# Shaping a nanobody interface on a lamprey kinase

The starting design was a 113-residue nanobody set against helices and loops of dual specificity tyrosine-phosphorylation-regulated kinase 2-like, from lampreys (Petromyzontidae).

Target sequence: MAKELQGRASDERYGVIRVLDTFQFRGHNCLVVELLKRSLKDVVRKGSAGRIYPRRLREYTGAILDFLLYAKGRGVVHADIKPDNILLTADGKVRVNDFGCSFYLKYKTQTVGGTLPYMAPELLLGYRVTCAVDMWALGCTVAELATGKVLFNSQTYKDHLHRCIEMGSETPDDA

Starting nanobody: DVQLQASGGGSVQAGGSLRLSCVASQNIDDFASMGWYRQVPGSQRERVALIYDEYTEYAGSVEGRFTISRDNAKNSIYLQMNNLKPEDSAVYYCRAIDPGYYWGQGTQVTVSS

Structure prediction before any mutation:
């Protein structure tokens, strides 16, 4: 997945993790990837401010949006957008990591994967899954980076759906 | 592994009623949502009714005629189908999400005119 996306967009603006080489070793497929320093989760958790301030946050959000636009154009859903999977290079560039939950819309009907606090409610309701689930997860990610706190600190899938509905129930025309 | 067993299908005249049941192998209170779907040969499954939290939702074609309900003590959901029409004929499936998708075996509903 990541190498295929990289091969179709060869410059850094799309924020796909760079696969430098592939090989087999003792029957295993191996990847060589660029060195990445830290996740945005680490920046918030280990930083003295405990959050990311608006100017820097806008820069990171823009880079993630560029990735999502590129992925959408390729019919790819990442399906696990979260601070842990947004990494920084040594020079501060954003890279989206961990395509383990990713899929092509045209080849799959639907999967319910990813990380509970960032799951879109349509996944838990069994609605048609689109690239919009990555936009929901980005919203949850940005809120967490801005505040230092997980937006929906849910413990079960049922609890998560309930919390998402409560937030939406404050808008009377939500259909 | 979650197992769902759907039952209650059968043949009925137009205007009649049927009640479908779906029994889960685990506590249904643990699922994020449950629902009923139906499928006519050659078509994709379509959502008929959904139950989650305190809410229910229905396809427009069945609203006012069908009612989904649950009984946590019996680990079951139900679909009460009233004023049945020939176009309601299909195989009906129950579904649960926790986040995995779990489908019951289908139960045939046939409505003759």
């Amino acid at each position: 997945m990541a190498k295929e996306l990289q091969g179709r967009a060869s410059d850094e603006r799309y924020g796909v993790i760079r696969v430098l080489d592939t090989f087999q070793f003792r029957g295993h497929n191996c990847l060589v990837v660029e060195l990445l320093k830290r996740s945005l989760k680490d920046v918030v958790r280990k930083g003295s401010a405990g959050r990311i301030y608006p100017r820097r946050l806008r820069e990171y959000t823009g880079a993630i949006l560029d990735f999502l636009l590129y992925a959408k154009g390729r019919g790819v859903v990442h399906a696990d957008i979260k601070p842990d999977n947004i990494l920084l290079t040594a020079d501060g560039k954003v890279r989206v990591n961990d395509f383990g939950c990713s899929f092509y819309l045209k080849y799959k009907t639907q999967t319910v994967g990813g990380t509970l606090p960032y799951m879109a409610p349509e996944l838990l309701l069994g609605y048609r899954v689109t690239c919009a689930v990555d936009m929901w997860a980005l919203g949850c990610t940005v809120a967490e980076l801005a505040t230092g706190k997980v937006l929906f600190n849910s413990q079960t899938y049922k609890d998560h759906l309930h919390r998402c509905i409560e937030m939406g129930s404050e808008t009377p025309d939500d259909a | 592994d979650v197992q769902l067993q759907a039952s209650g299908g059968g043949s009925v005249q137009a205007g009649g009623s049927l009640r479908l049941s779906c029994v889960a192998s685990q506590n249904i209170d643990d699922f994020a949502s449950m629902g009923w779907y139906r499928q006519v040969p050659g078509s994709q499954r379509e959502r008929v009714a959904l139950i989650y939290d305190e809410y229910t939702e229905y396809a427009g074609s069945v609203e006012g005629r069908f009612t989904i309900s649950r009984d946590n003590a019996k680990n079951s959901i139900y679909l009460q189908m009233n004023n049945l029409k020939p176009e309601d004929s299909a195989v009906y499936y129950c579904r649960a999400i926790d986040p995995g998708y779990y489908w019951g075996q289908g139960t045939q509903v046939t409505v003759s005119s």

All structures were predicted, and the binding outcomes were computed from them rather than measured. Numbering runs sequentially along each chain, with no antibody scheme.

In the binder's first binding loop, CDR1, D29 formed a salt bridge with target K158, A32 lay against target L124 and Y157, and S33 hydrogen-bonded to the backbone of target L124. In CDR2, L50 and Y52 together covered target L125, Y127, L161 and I165. In CDR3, I97 met target L124, while Y101 reached target Q110, V112 and G126.

Each step was compared with its parent, the best design so far. Swaps always name binder residues.

## Step 1

With D29E+A32Q+S33V+Y55E in place, the binder was predicted to fall far short of the starting design. No reliable pose emerged. Valine lacks the hydroxyl that S33 offered the target backbone, and glutamine may have crowded position 32, but neither swap was tested alone.

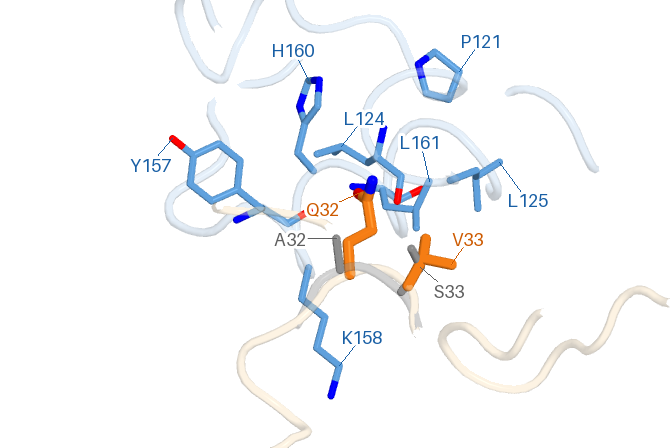
A32Q and S33V overlaid on the parent's pose, with old side chains gray, new ones orange and target residues, including L124, L125 and Y157, blue. These views use one predicted model apiece and draw its polar contacts as dashes; the description keeps to bonds found in a majority of the models.

## Step 2

D30G+S33R+Y52R+I97N was thought to leave the binder far less able to bind, and its placement became uncertain. Y52 and I97 had covered target leucines, a greasy surface that charged or polar replacements probably suited poorly.

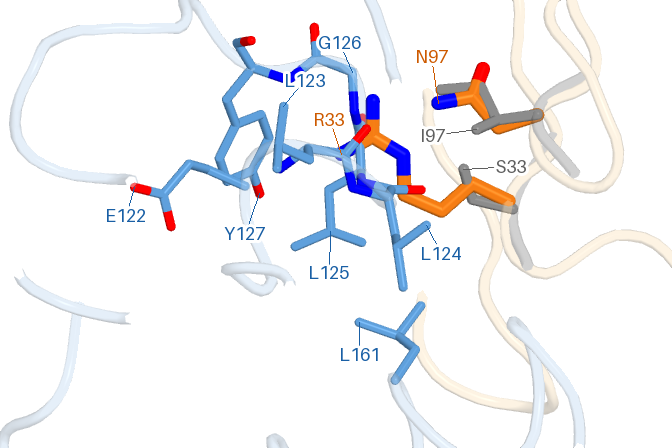
I97N and S33R overlaid on the parent's pose near target L124 and L125.

## Step 3

Assessed for binding, G100R was predicted to hold the target more strongly, and it became the parent. Glycine had made no lasting contact, and arginine only grazed target V112, so the contacts did not explain this CDR3 gain.

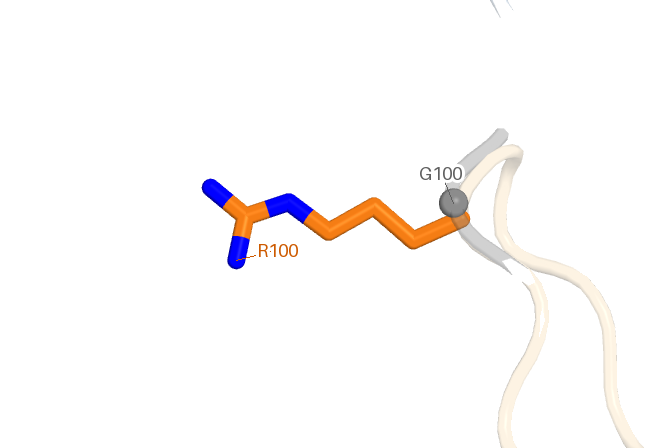
G100R, with no target residue close enough to draw.

## Step 4

Next came D29S+A32G. It badly hurt predicted binding and left no dependable pose. Serine removed the charge facing target K158, and glycine removed the methyl against target L124 and Y157. Either loss could have loosened CDR1.

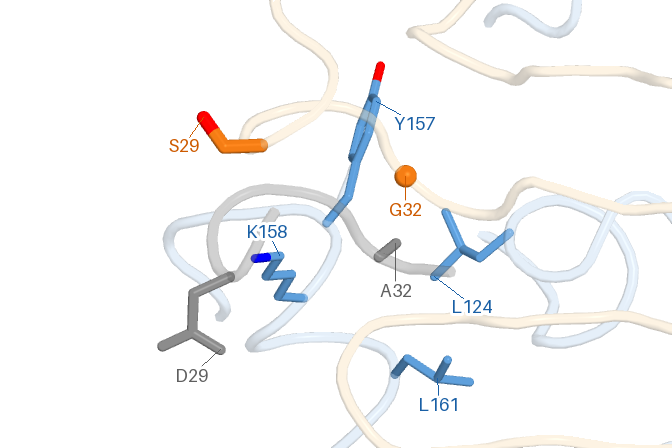
A32G and D29S beside target L124, Y157 and K158.

## Step 5

In the modelling, F31L+E54G+P99Y+Y101R appeared roughly neutral, and the parent stayed. Positions 31 and 54 remained peripheral. Y99 kept contact with target Y157 but lost V112, while R101 hydrogen-bonded to the target backbone at T111 and L123. Gains and losses may have cancelled.

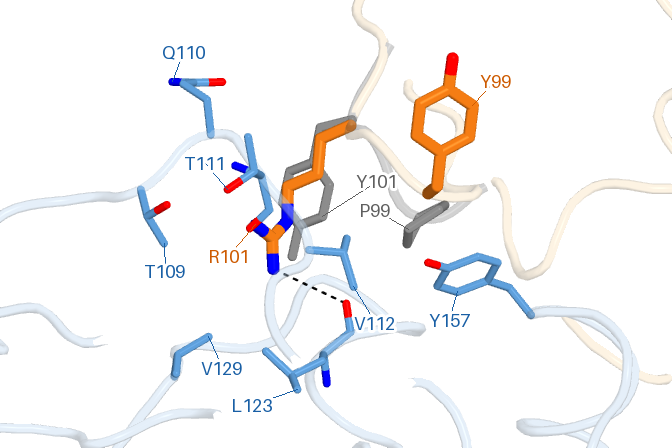
Y101R and P99Y near target T111, V112, L123 and Y157.

## Step 6

The binder with S33N+Y101W was expected to bind far less avidly than the parent, and it could not be placed reliably. Both side chains grew, perhaps straining the fit at target L124 or around target Q110 and G126.

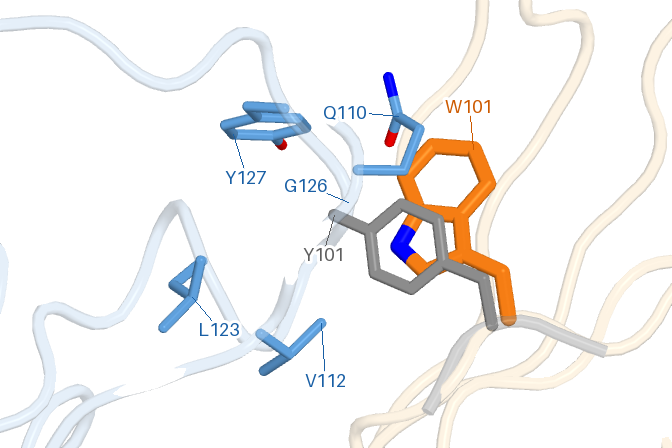
Y101W near target Q110, V112 and G126.

## Step 7

With Y55H+D98G in place, the binder was predicted to outperform the parent, and both swaps were kept. H55 largely withdrew from target I165, and position 98 still only brushed target Y157. Elsewhere, binder A32 gained target L161, and binder R47 bonded to the backbone of target G126, which binder Y101 had left. The benefit may have come indirectly, through resettled loops.

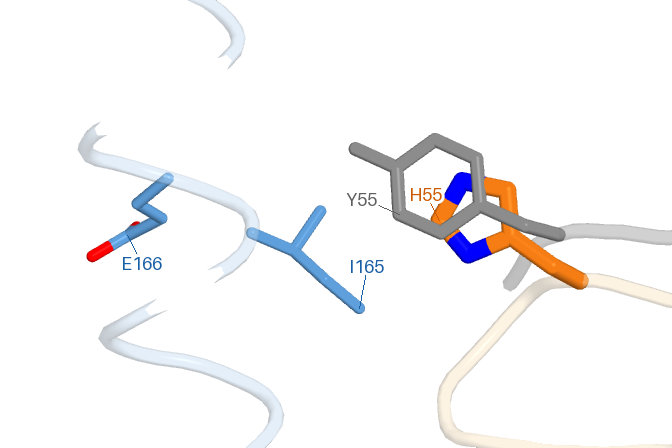
Y55H beside target I165 and E166.

## Step 8

E57W+P99D was computed to leave the binder about as able to bind, and was not adopted. W57 gave up a hydrogen bond to target Y127, and binder L50 lost target L125, while D99 still rested on target Y157. The bond from position 57 therefore seemed dispensable.

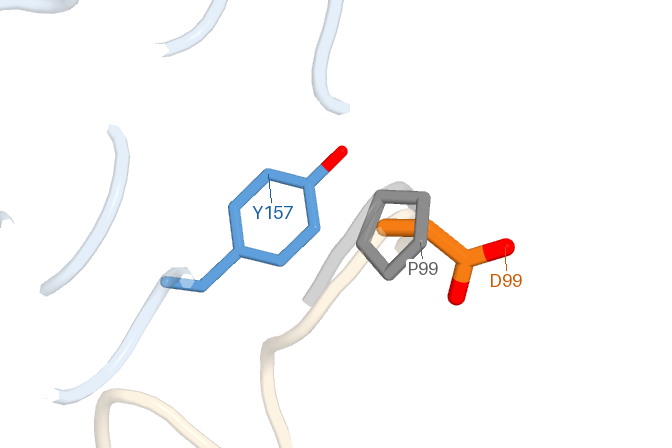
P99D beside target Y157.

## Step 9

When A32R+S33T+D53E+R95S was assessed, predicted binding was far weaker than the parent's, with no trustworthy pose. Arginine was probably too large for alanine's niche among target L124, Y157 and L161. The other swaps all altered hydrogen-bonding residues, so the cause remained open.

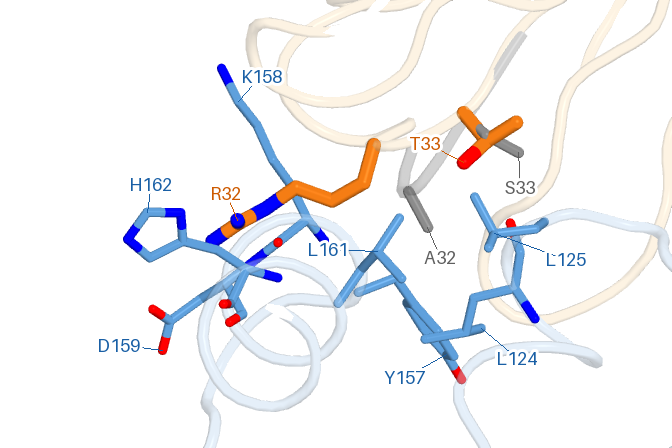
A32R and S33T overlaid on the parent's pose near target L124, Y157 and L161.

## Step 10

F31D+L50V followed, and it sharply reduced predicted binding. The shorter V50 lost target Y127 and scarcely reached L125. The pose shifted, and binder D29 lost its salt bridge to target K158. Thinner hydrophobic packing, an extra negative charge in CDR1, or both could have been responsible.

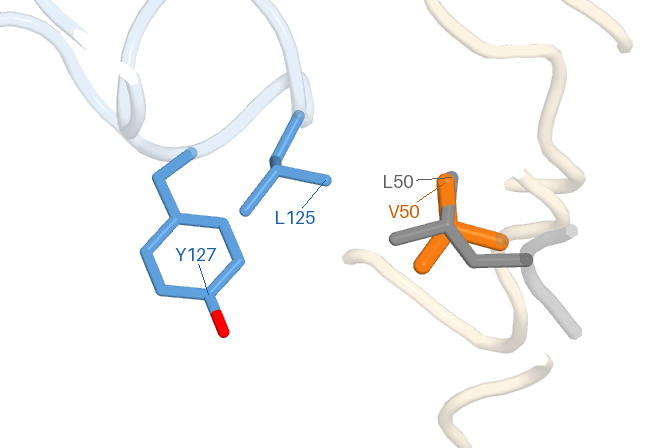
L50V beside target L125 and Y127.

## Step 11

By prediction, S33N+Y101L appeared to compromise binding severely. N33 kept serine's contacts, but L101 could not reproduce tyrosine's hydrogen bond to the backbone of target L123. Binder R47 and R95 also lost their bonds to the target backbone, suggesting a looser hold on that stretch.

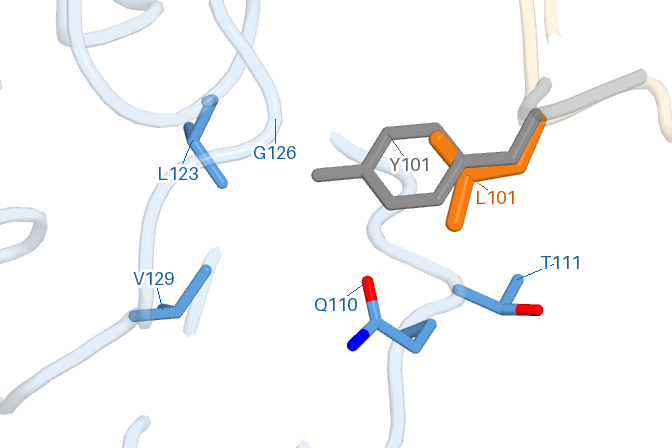
Y101L near target Q110, T111 and L123.

## Step 12

The F31L+Y52H+R95Y+Y101N binder was expected to bind much less avidly than the parent. H52 no longer reached target I165, Y95 merely skimmed target L125, and N101 bonded to the target backbone at Q110 instead of L123. Binder D29 lost its salt bridge, and new contacts from neighbouring D30 apparently did not compensate.

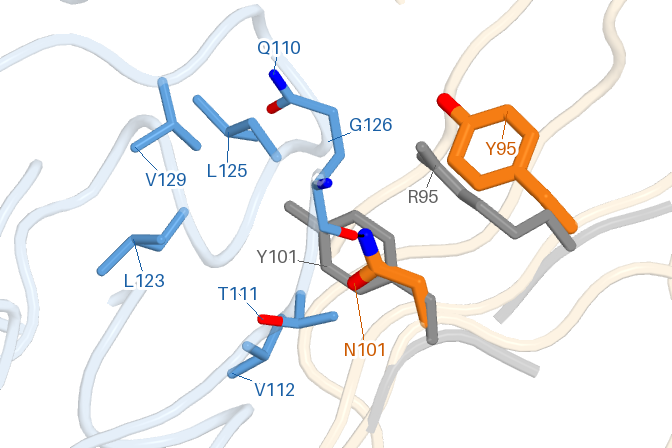
Y101N and R95Y near target Q110, L123 and L125.

## Step 13

Carrying F31S+A32Q+L50I+Y101K, the binder was predicted to underperform the parent greatly, and its pose was unresolved. Crowding at position 32 was again plausible, although reshaping L50 against target L125 and Y127 could also have mattered.

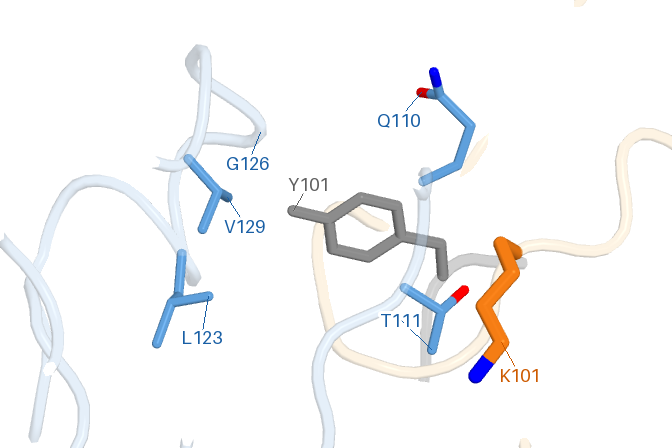
Y101K overlaid on the parent's pose near target Q110 and L123.

## Step 14

I28V+R95Y+R100S+Y101I was computed to leave the binder better able to bind, and all four swaps were carried forward. V28 and S100 made little or no contact. Y95 kept the bond to the backbone of target L125 and also lay against G126. I101 lost the bond to target L123 but stayed on Q110, and the binder's framework Y37 gained hydrogen bonds to target Q110 and G126.

R95Y had also appeared in step 12, so any benefit from it may have depended on its companions.

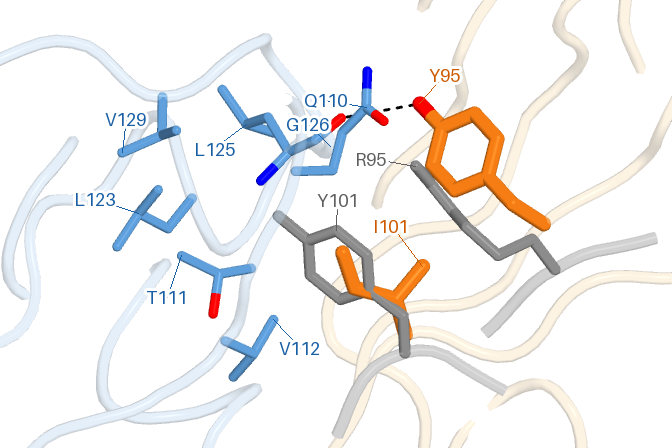
Y101I and R95Y near target Q110, L125 and G126.

## Step 15

On assessment, F31V+I97Y bound far less strongly than the parent in the prediction. V31 remained marginal, while Y97 traded target V112 for L125. Binder D29 lost its hold on target K158, and binder Y37 its bond to target Q110. The bulkier ring may have displaced the binder.

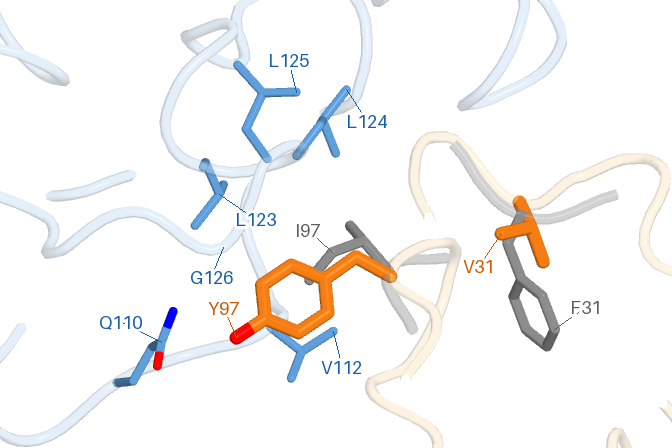
I97Y and F31V, with target V112, L124 and L125.

## The resulting design

The best design came from step 14 and was predicted to bind far better than the start. It carried I28V+Y55H+R95Y+D98G+G100S+Y101I.

Final sequence: DVQLQASGGGSVQAGGSLRLSCVASQNVDDFASMGWYRQVPGSQRERVALIYDEHTEYAGSVEGRFTISRDNAKNSIYLQMNNLKPEDSAVYYCYAIGPSIYWGQGTQVTVSS

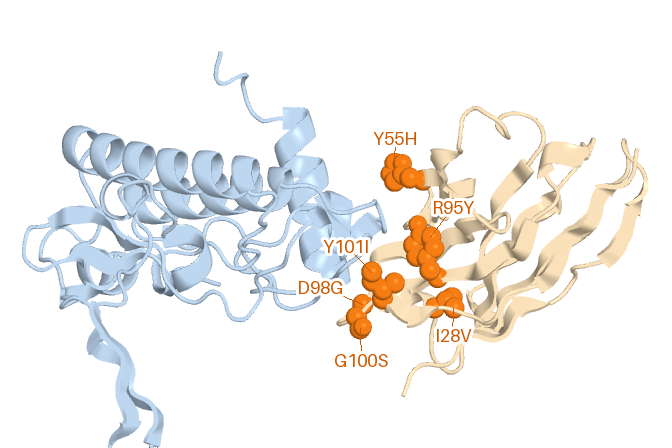
The final complex, with the target pale blue, the binder pale orange and side chains changed from the start as orange spheres.

## What this target wants

The predictions favored hydrophobic cover for target L124, L125 and their neighbours, supplied by binder L50, Y52 and I97. Beside it, they favored small residues at binder positions 32 and 33, alanine and serine, and acidic D29 facing target K158. Binder Y95 and Y37 offered hydrogen bonds to the target backbone, with nonpolar I101 against target Q110.

Binder positions 54, 55, 57 and 98 to 100 accepted change, while results at 101 varied with the combination. The predictions argued against resizing 32, replacing S33, altering the hydrophobic trio or losing the D29 salt bridge, though each warning rested on swaps made in groups.